Biochemist: The binder covers a strand and neighboring helices on RelE, the toxin of a bacterial addiction module.

The target is: MYKIDITKAAGKFIKKLPPKQYRQVVSTILALRENPKPNDSKQLSGYSEYYRVDIGEYRIVYRFDNDTVYIAVIGNRNDDEVYRRFKQQNQ

The starting minibinder is: EEEEEEESYYEYALAAAKGNPKKVKELRKYYNGSFKSDLSTDVQIDNLYKALELMEEIEEELEEEQ

Computed backbone of the complex, before any changes:
């Protein structure tokens, strides 16, 4: 089972969510421990090491190695903010 | 000048709290408790929230000590 590592930006985003949405998003993150490439994951365009999964209105951008899933950014899936924040982190 | 590249929130908070053994112990308890698969999913989710609260508190205290 993979370890989970969460960036400061992602952690702050999920903490601000209403309780129901917080639990939905975190449940999805915990599930990545067993399978970091679920059937509904997709590679992030332009960044071959990164993947995304959607849950409700939210998108989780992450990467993984043989040991750890690294949660990079979480945001609204209908908003360029997720992509913009991700690009800032990888400058 | 690098701002928060894929830096681990947990590792950042541990480093910031190293002078306070009580907070270090609490952070490790809640963060590690978030991933103990023998705990219920609800407990794991709750432990992560507590870890996030503590990491935010540690960060805020560091910023206020100018």
């Amino acid at each position: 089972m993979y370890k989970i590592d969460i960036t400061k930006a992602a952690g702050k985003f999920i903490k601000k969510l209403p309780p129901k949405q917080y639990r939905q998003v975190v449940s999805t993150i915990l599930a990545l421990r067993e399978n970091p490439k679920p059937n509904d994951s997709k590679q992030l365009s332009g960044y071959s090491e990164y993947y995304r999964v959607d849950i409700g209105e939210y998108r989780i951008v992450y990467r993984f190695d043989n040991d750890t899933v690294y949660i990079a950014v979480i945001g609204n899936r209908n908003d360029d903010e997720v992509y913009r924040r991700f690009k800032q982190q990888n400058q | 000048e690098e701002e928060e590249e894929e830096e681990s929130y947990y590792e950042y908070a541990l480093a910031a709290a190293k002078g306070n053994p009580k907070k270090v112990k609490e952070l490790r308890k809640y963060y590690n408790g978030s991933f103990k698969s023998d705990l219920s999913t609800d407990v794991q989710i709750d432990n992560l929230y507590k870890a996030l609260e503590l990491m935010e508190e540690i960060e805020e205290e560091l910023e206020e000590e100018q």

Structural biologist: Its third helix lies across RelE's helices, while its first pairs a stretch of backbone with the strand. All structures here, and all verdicts on binding, come from computation rather than measurement.

Biochemist: What does p.Tyr9Ser + p.Gln44Asn + p.Leu48Val do to the binder?

Structural biologist: Binder Tyr9 pairs backbones with target Ile6, Gln44 hydrogen-bonds to target Arg33, and Leu48 touches target Ile6 and Val26. Computed binding goes down sharply. No reliable arrangement emerges; shortening all three side chains may remove too much support.

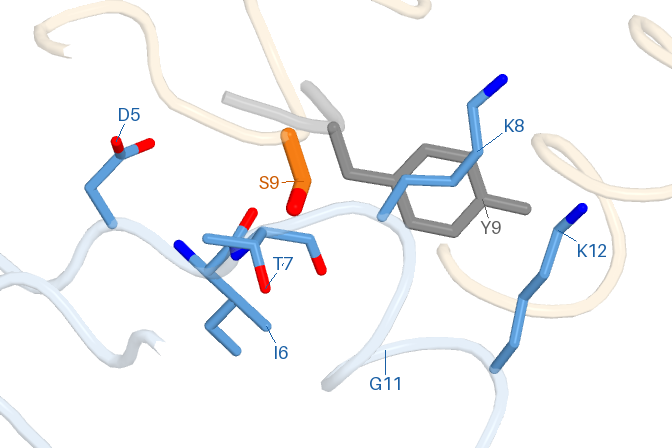
p.Tyr9Ser overlaid near target Ile6 and Lys8, with the old side chain gray, the new orange and target residues blue. These views use one predicted model apiece and draw its polar contacts as dashes; the description keeps to bonds found in a majority of the models.

Biochemist: And p.Ser8Glu alone?

Structural biologist: The serine hydrogen-bonds to target Asp5. This variant ranks far worse and cannot be placed confidently. Glutamate probably trades that bond for repulsion between acids.

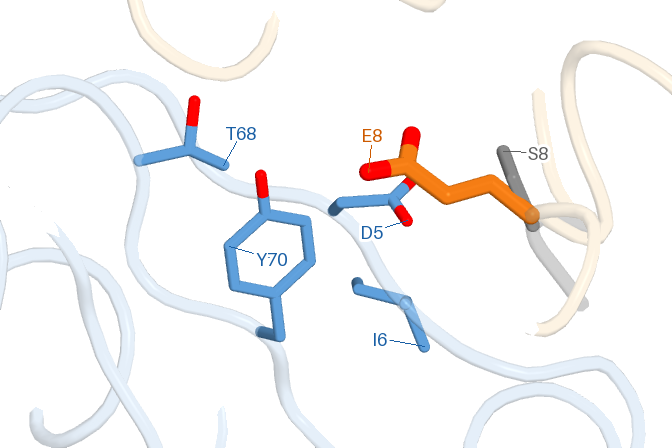
p.Ser8Glu overlaid near target Asp5 and Ile6.

Biochemist: What about p.Tyr31Trp + p.Ser37Asp + p.Ile45Tyr?

Structural biologist: Binder Tyr31 bonds to target Ile4's backbone, Ser37 touches target Met1, and Ile45 lies against target Tyr22, Arg23, Val26 and Ser27. Computed binding goes up, making this the parent sequence for further replacements. The tryptophan meets target Ile6, the aspartate forms a salt bridge with target Arg33, and the tyrosine reaches target Leu30. Both nonpolar coverage and charge pairing may contribute.

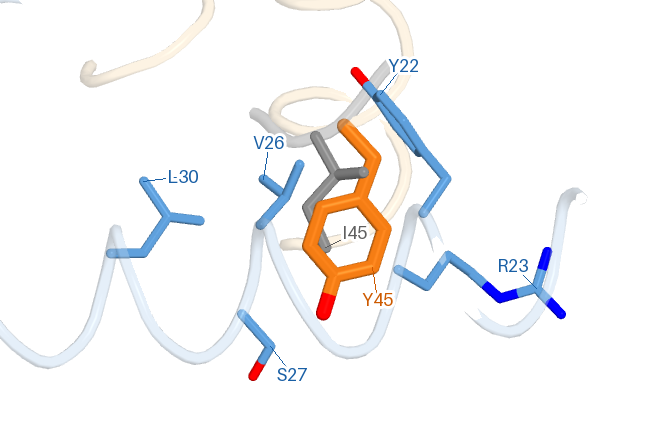
p.Ile45Tyr with target Arg23, Val26 and Leu30.

Biochemist: How does p.Trp31Tyr + p.Tyr45Phe + p.Glu59Ala fare?

Structural biologist: The aromatics make the contacts just described, and binder Glu59 pairs with target Lys8 and Lys12. The variant is far inferior by the score. The binder shifts, regaining the bond to target Ile4. Phenylalanine keeps the tyrosine's contacts, so the salt bridges lost with alanine are a likelier cause.

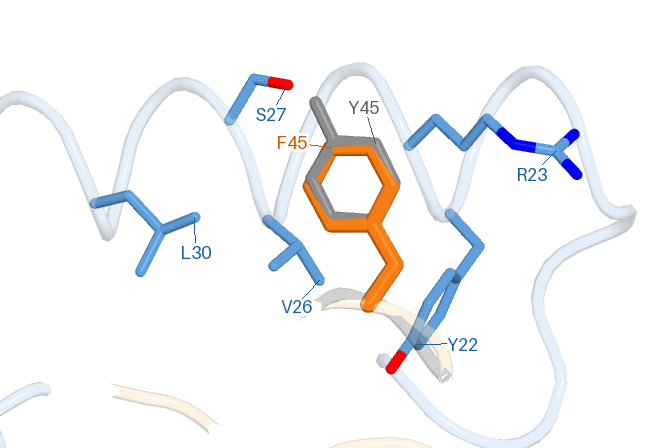
p.Tyr45Phe with target Tyr22, Val26 and Leu30.

Biochemist: And p.Ser8Pro + p.Leu48Phe + p.Glu56Phe?

Structural biologist: The old residues engage target Asp5, Val26 and Lys15, respectively. This is predicted to destabilize the complex greatly. The binder docks differently, with proline near target Pro18 and the phenylalanines on target Ile6 and Arg23. Losing polar anchors may let it wander.

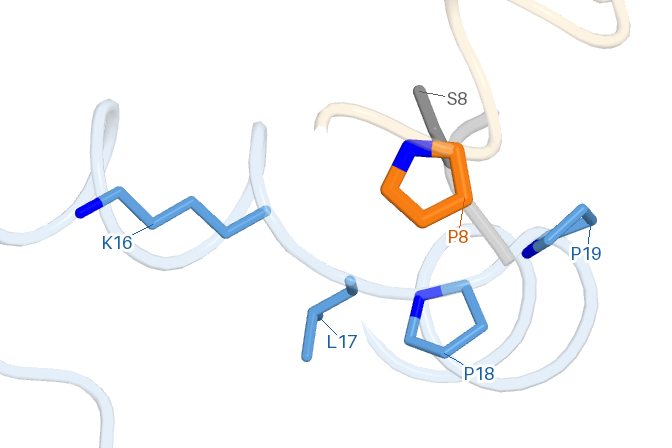
p.Ser8Pro with target Lys16, Leu17 and Pro18.

Biochemist: What happens with p.Tyr9Phe + p.Glu11Asn + p.Arg28Lys?

Structural biologist: Only the tyrosine has steady contacts, with target Ile6, Thr7, Lys8, Gly11 and Lys12. The variant ranks worse. The binder moves, and phenylalanine meets target Arg33 instead. The lost pairing with target Ile6 uses backbone atoms, so the missing hydroxyl is no obvious explanation.

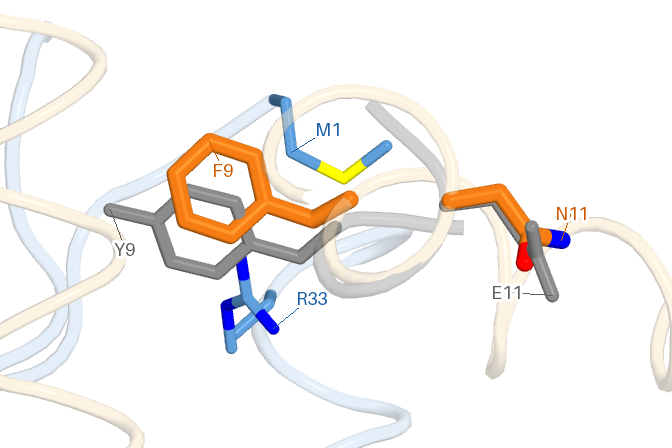
p.Tyr9Phe + p.Glu11Asn with target Met1 and Arg33.

Biochemist: Consider p.Ser34Leu + p.Phe35Trp + p.Tyr49Asp.

Structural biologist: The serine grazes target Leu30, the phenylalanine covers target Ile4, Leu30 and Arg33, and the tyrosine touches target Lys15 and Tyr22. Computed binding is about level, so the parent sequence stays. Leucine's backbone bonds to target Arg33, tryptophan reaches target Lys3, and aspartate bonds to target Tyr22. These gains seem to offset packing lost elsewhere, including that of binder Trp31 on target Ile6.

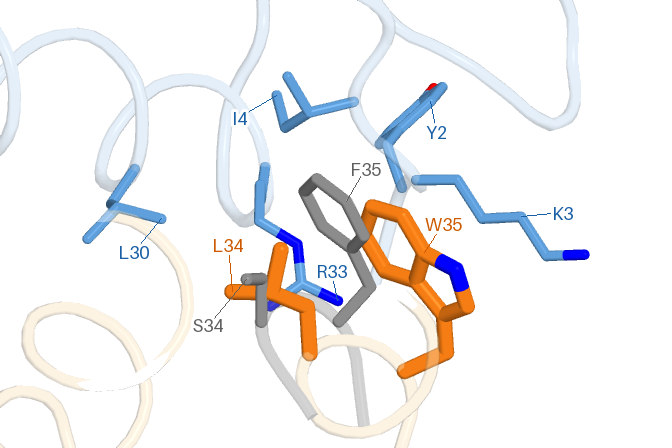
p.Ser34Leu + p.Phe35Trp with target Lys3, Ile4 and Arg33.

Biochemist: What does p.Glu3Tyr do?

Structural biologist: That loop glutamate has no steady partner. Replacing it is predicted to stabilize the complex, and the change is kept. The ring lies against target Tyr47, Tyr50, Val73 and Phe86, while binder Glu5 bonds to target Tyr50. Covering additional nonpolar surface probably helps.

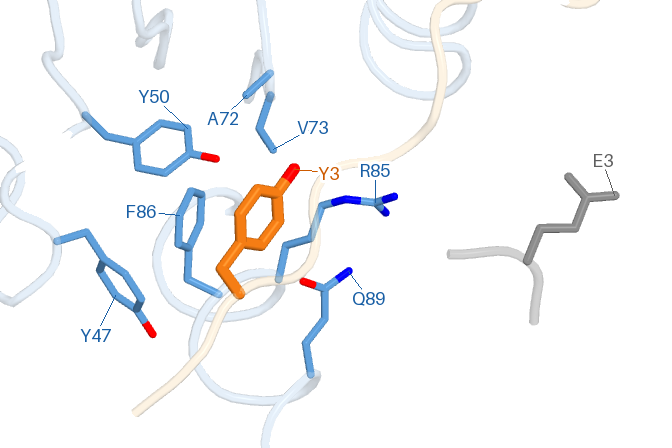
p.Glu3Tyr with target Tyr47, Tyr50, Val73 and Phe86.

Biochemist: And p.Tyr3Ile + p.Leu48Phe + p.Glu59Lys?

Structural biologist: The tyrosine covers that patch, the leucine touches target Val26, and the glutamate pairs with target Lys8 and Lys12. Computed binding goes far down. Although phenylalanine adds target Ile14 and Tyr22, isoleucine only skims the surface and lysine sits near target Lys8. Repulsion and lost packing are both plausible causes.

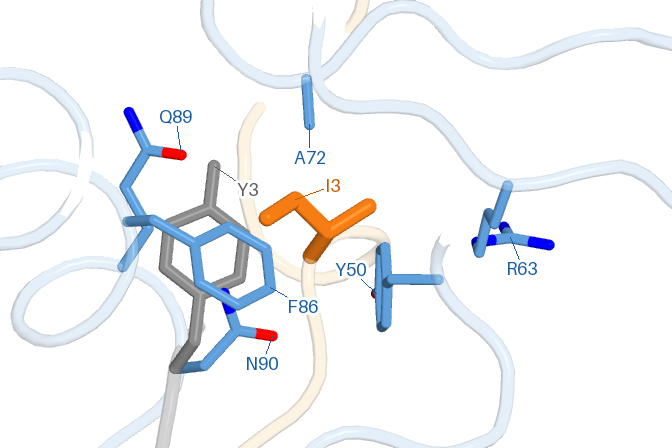
p.Tyr3Ile with target Tyr50, Gln89 and Asn90.

Biochemist: How about p.Glu6Gly + p.Ser34Ala + p.Lys36Asp?

Structural biologist: The glutamate bonds to the backbone of target Lys8 and Ala9 and pairs with target Arg85. The serine brushes target Leu30; the lysine has no lasting contact. This ranks better and becomes the parent sequence. The new residues touch little, but binder Tyr3 leaves target Tyr50 and Phe86 and bonds to target Lys8's backbone. Glycine's flexibility may permit that rearrangement.

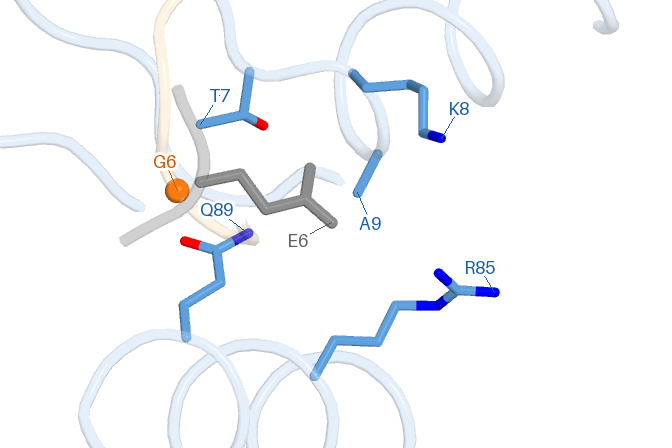
p.Glu6Gly with target Lys8, Ala9 and Arg85.

Biochemist: What of p.Glu1Gln + p.Glu4Arg + p.Leu62Tyr?

Structural biologist: None of the old residues steadily touches RelE. The variant is superior by the score and is carried forward. The new ones find no steady partners either, so contacts leave the gain unexplained.

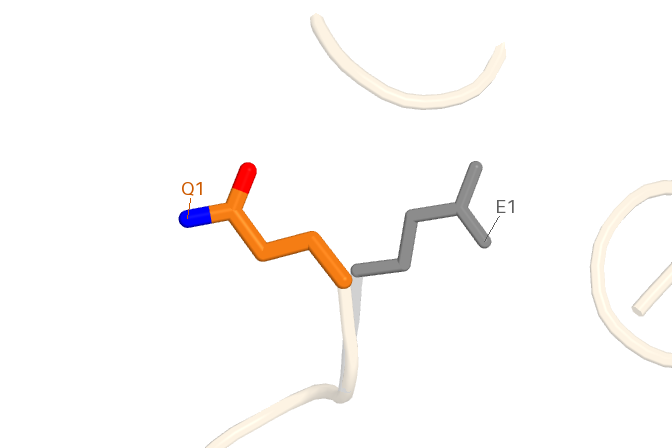
p.Glu1Gln, with no target residue near enough to draw.

Biochemist: And p.Glu5Ser + p.Phe35Lys + p.Glu59Gln?

Structural biologist: Binder Glu5 grazes target Gln89, Phe35 covers target Ile4, Leu30 and Arg33, and Glu59 pairs with target Lys8 and Lys12. This ranks far worse, with no dependable placement. Lysine likely suits a greasy patch beside arginine poorly, and neutral glutamine cannot form salt bridges.

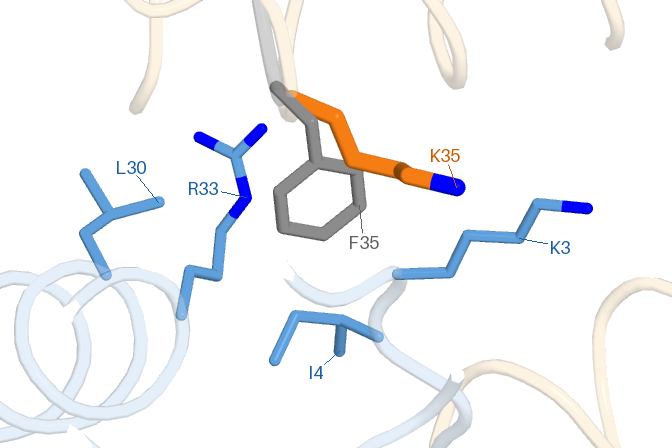
p.Phe35Lys overlaid near target Ile4, Leu30 and Arg33.

Biochemist: What about p.Tyr45Phe by itself?

Structural biologist: The tyrosine rests on target Arg23, Val26, Ser27 and Leu30, its backbone bonded to target Tyr22. Computed binding hardly changes, and the parent sequence stands. Phenylalanine keeps that bond and most of the packing, suggesting the hydroxyl is dispensable and the earlier drop involves the accompanying replacements.

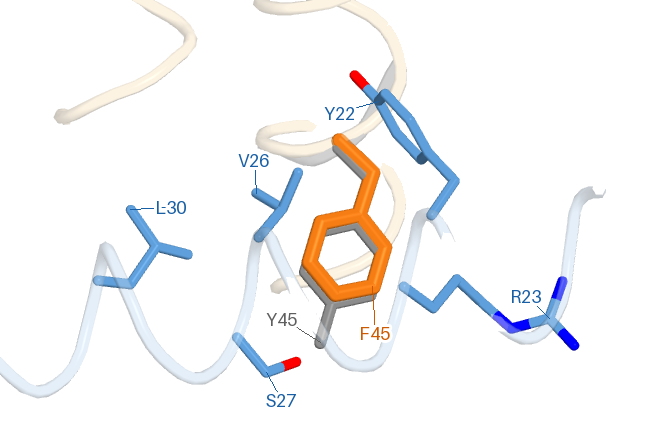
p.Tyr45Phe with target Tyr22, Arg23 and Val26.

Biochemist: How does p.Glu7Pro + p.Tyr9Lys + p.Asp37Leu compare?

Structural biologist: The glutamate skims target Ile6 through Lys8, the tyrosine pairs backbones with target Ile6 and rests on target Thr7 and Lys8, and the aspartate forms a salt bridge with target Arg33. The variant is predicted to destabilize the complex severely. Proline pairs backbones with target Lys8, and lysine keeps the pairing with target Ile6, but leucine touches only target Met1. The lost salt bridge and the positive charge beside target Lys8 probably outweigh the new contacts.

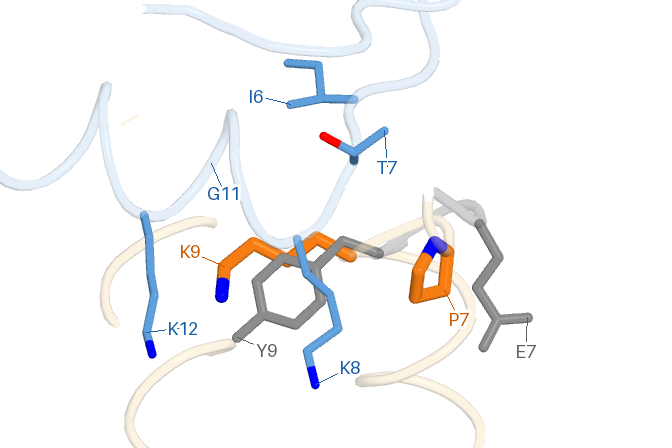
p.Glu7Pro + p.Tyr9Lys with target Ile6, Lys8 and Gly11.

Biochemist: And p.Tyr45Val?

Structural biologist: This third-helix tyrosine still covers target Arg23, Val26, Ser27 and Leu30. The variant ranks about equal and is not adopted. Valine retains the backbone bond to target Tyr22 and touches target Tyr22, Arg23 and Val26, while binder Leu48 reaches target Ile6. A ring appears unnecessary here.

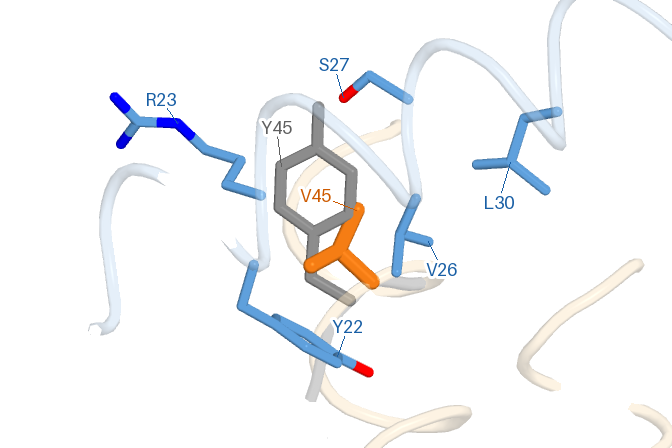
p.Tyr45Val with target Tyr22, Arg23 and Val26.

Biochemist: What does p.Glu5Thr + p.Gly6Asp + p.Tyr45Arg give?

Structural biologist: The loop residues only brush RelE, while the tyrosine covers the patch around target Val26. Computed binding goes down. Threonine and aspartate touch little. Arginine bonds to target Ser27 but approaches target Arg23, suggesting repulsion, and binder Tyr3 loses its bond to target Lys8.

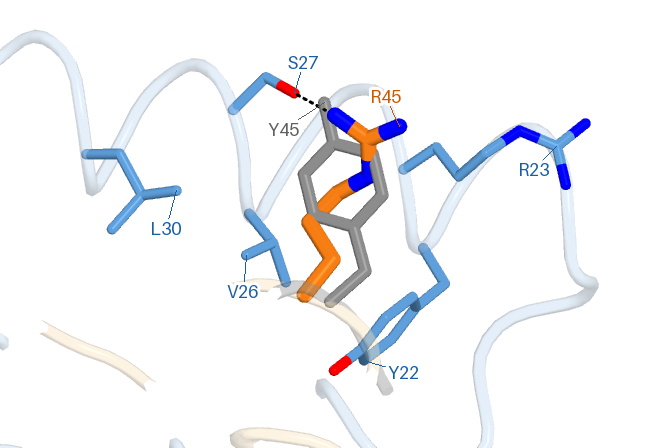
p.Tyr45Arg with target Arg23, Val26 and Ser27.

Biochemist: Which design leads overall?

Structural biologist: This one, which ranks far better than the start and has a confidently predicted interface: QEYREGESYYEYALAAAKGNPKKVKELRKYWNGAFDDDLSTDVQYDNLYKALELMEEIEEEYEEEQ

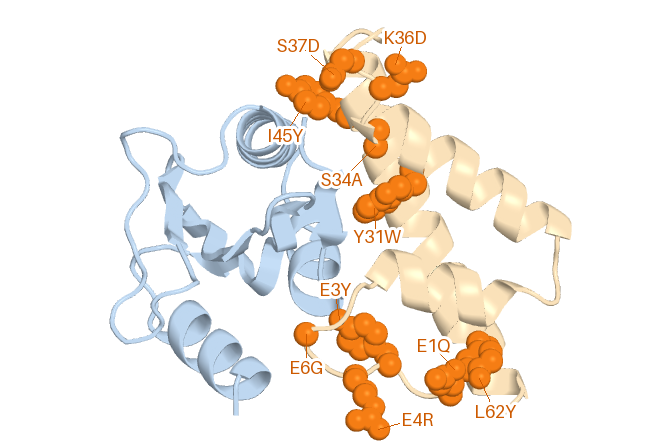
The whole complex, with RelE pale blue, the binder pale orange and side chains differing from the start as orange spheres.

Biochemist: What does RelE want from a binder?

Structural biologist: Along the strand, the predictions favor binder Ser8 bonding to target Asp5, Tyr9 pairing with target Ile6, and aromatics at binder positions 31 and 35. Binder Tyr3 is the only gain traced to a single replacement.

Against the helices, they favor nonpolar packing from binder positions 45, 48 and 52, with tyrosine, phenylalanine and valine about equal at 45. Acids complement RelE's positive charges: binder Asp37 faces target Arg33, while binder Glu56 and Glu59 face the row of target Lys8, Lys12 and Lys15.

They disfavor glutamate at binder position 8, removal of those salt bridges, and positive side chains at binder positions 9, 35, 45 and 59, though only the first of these rests on an isolated replacement.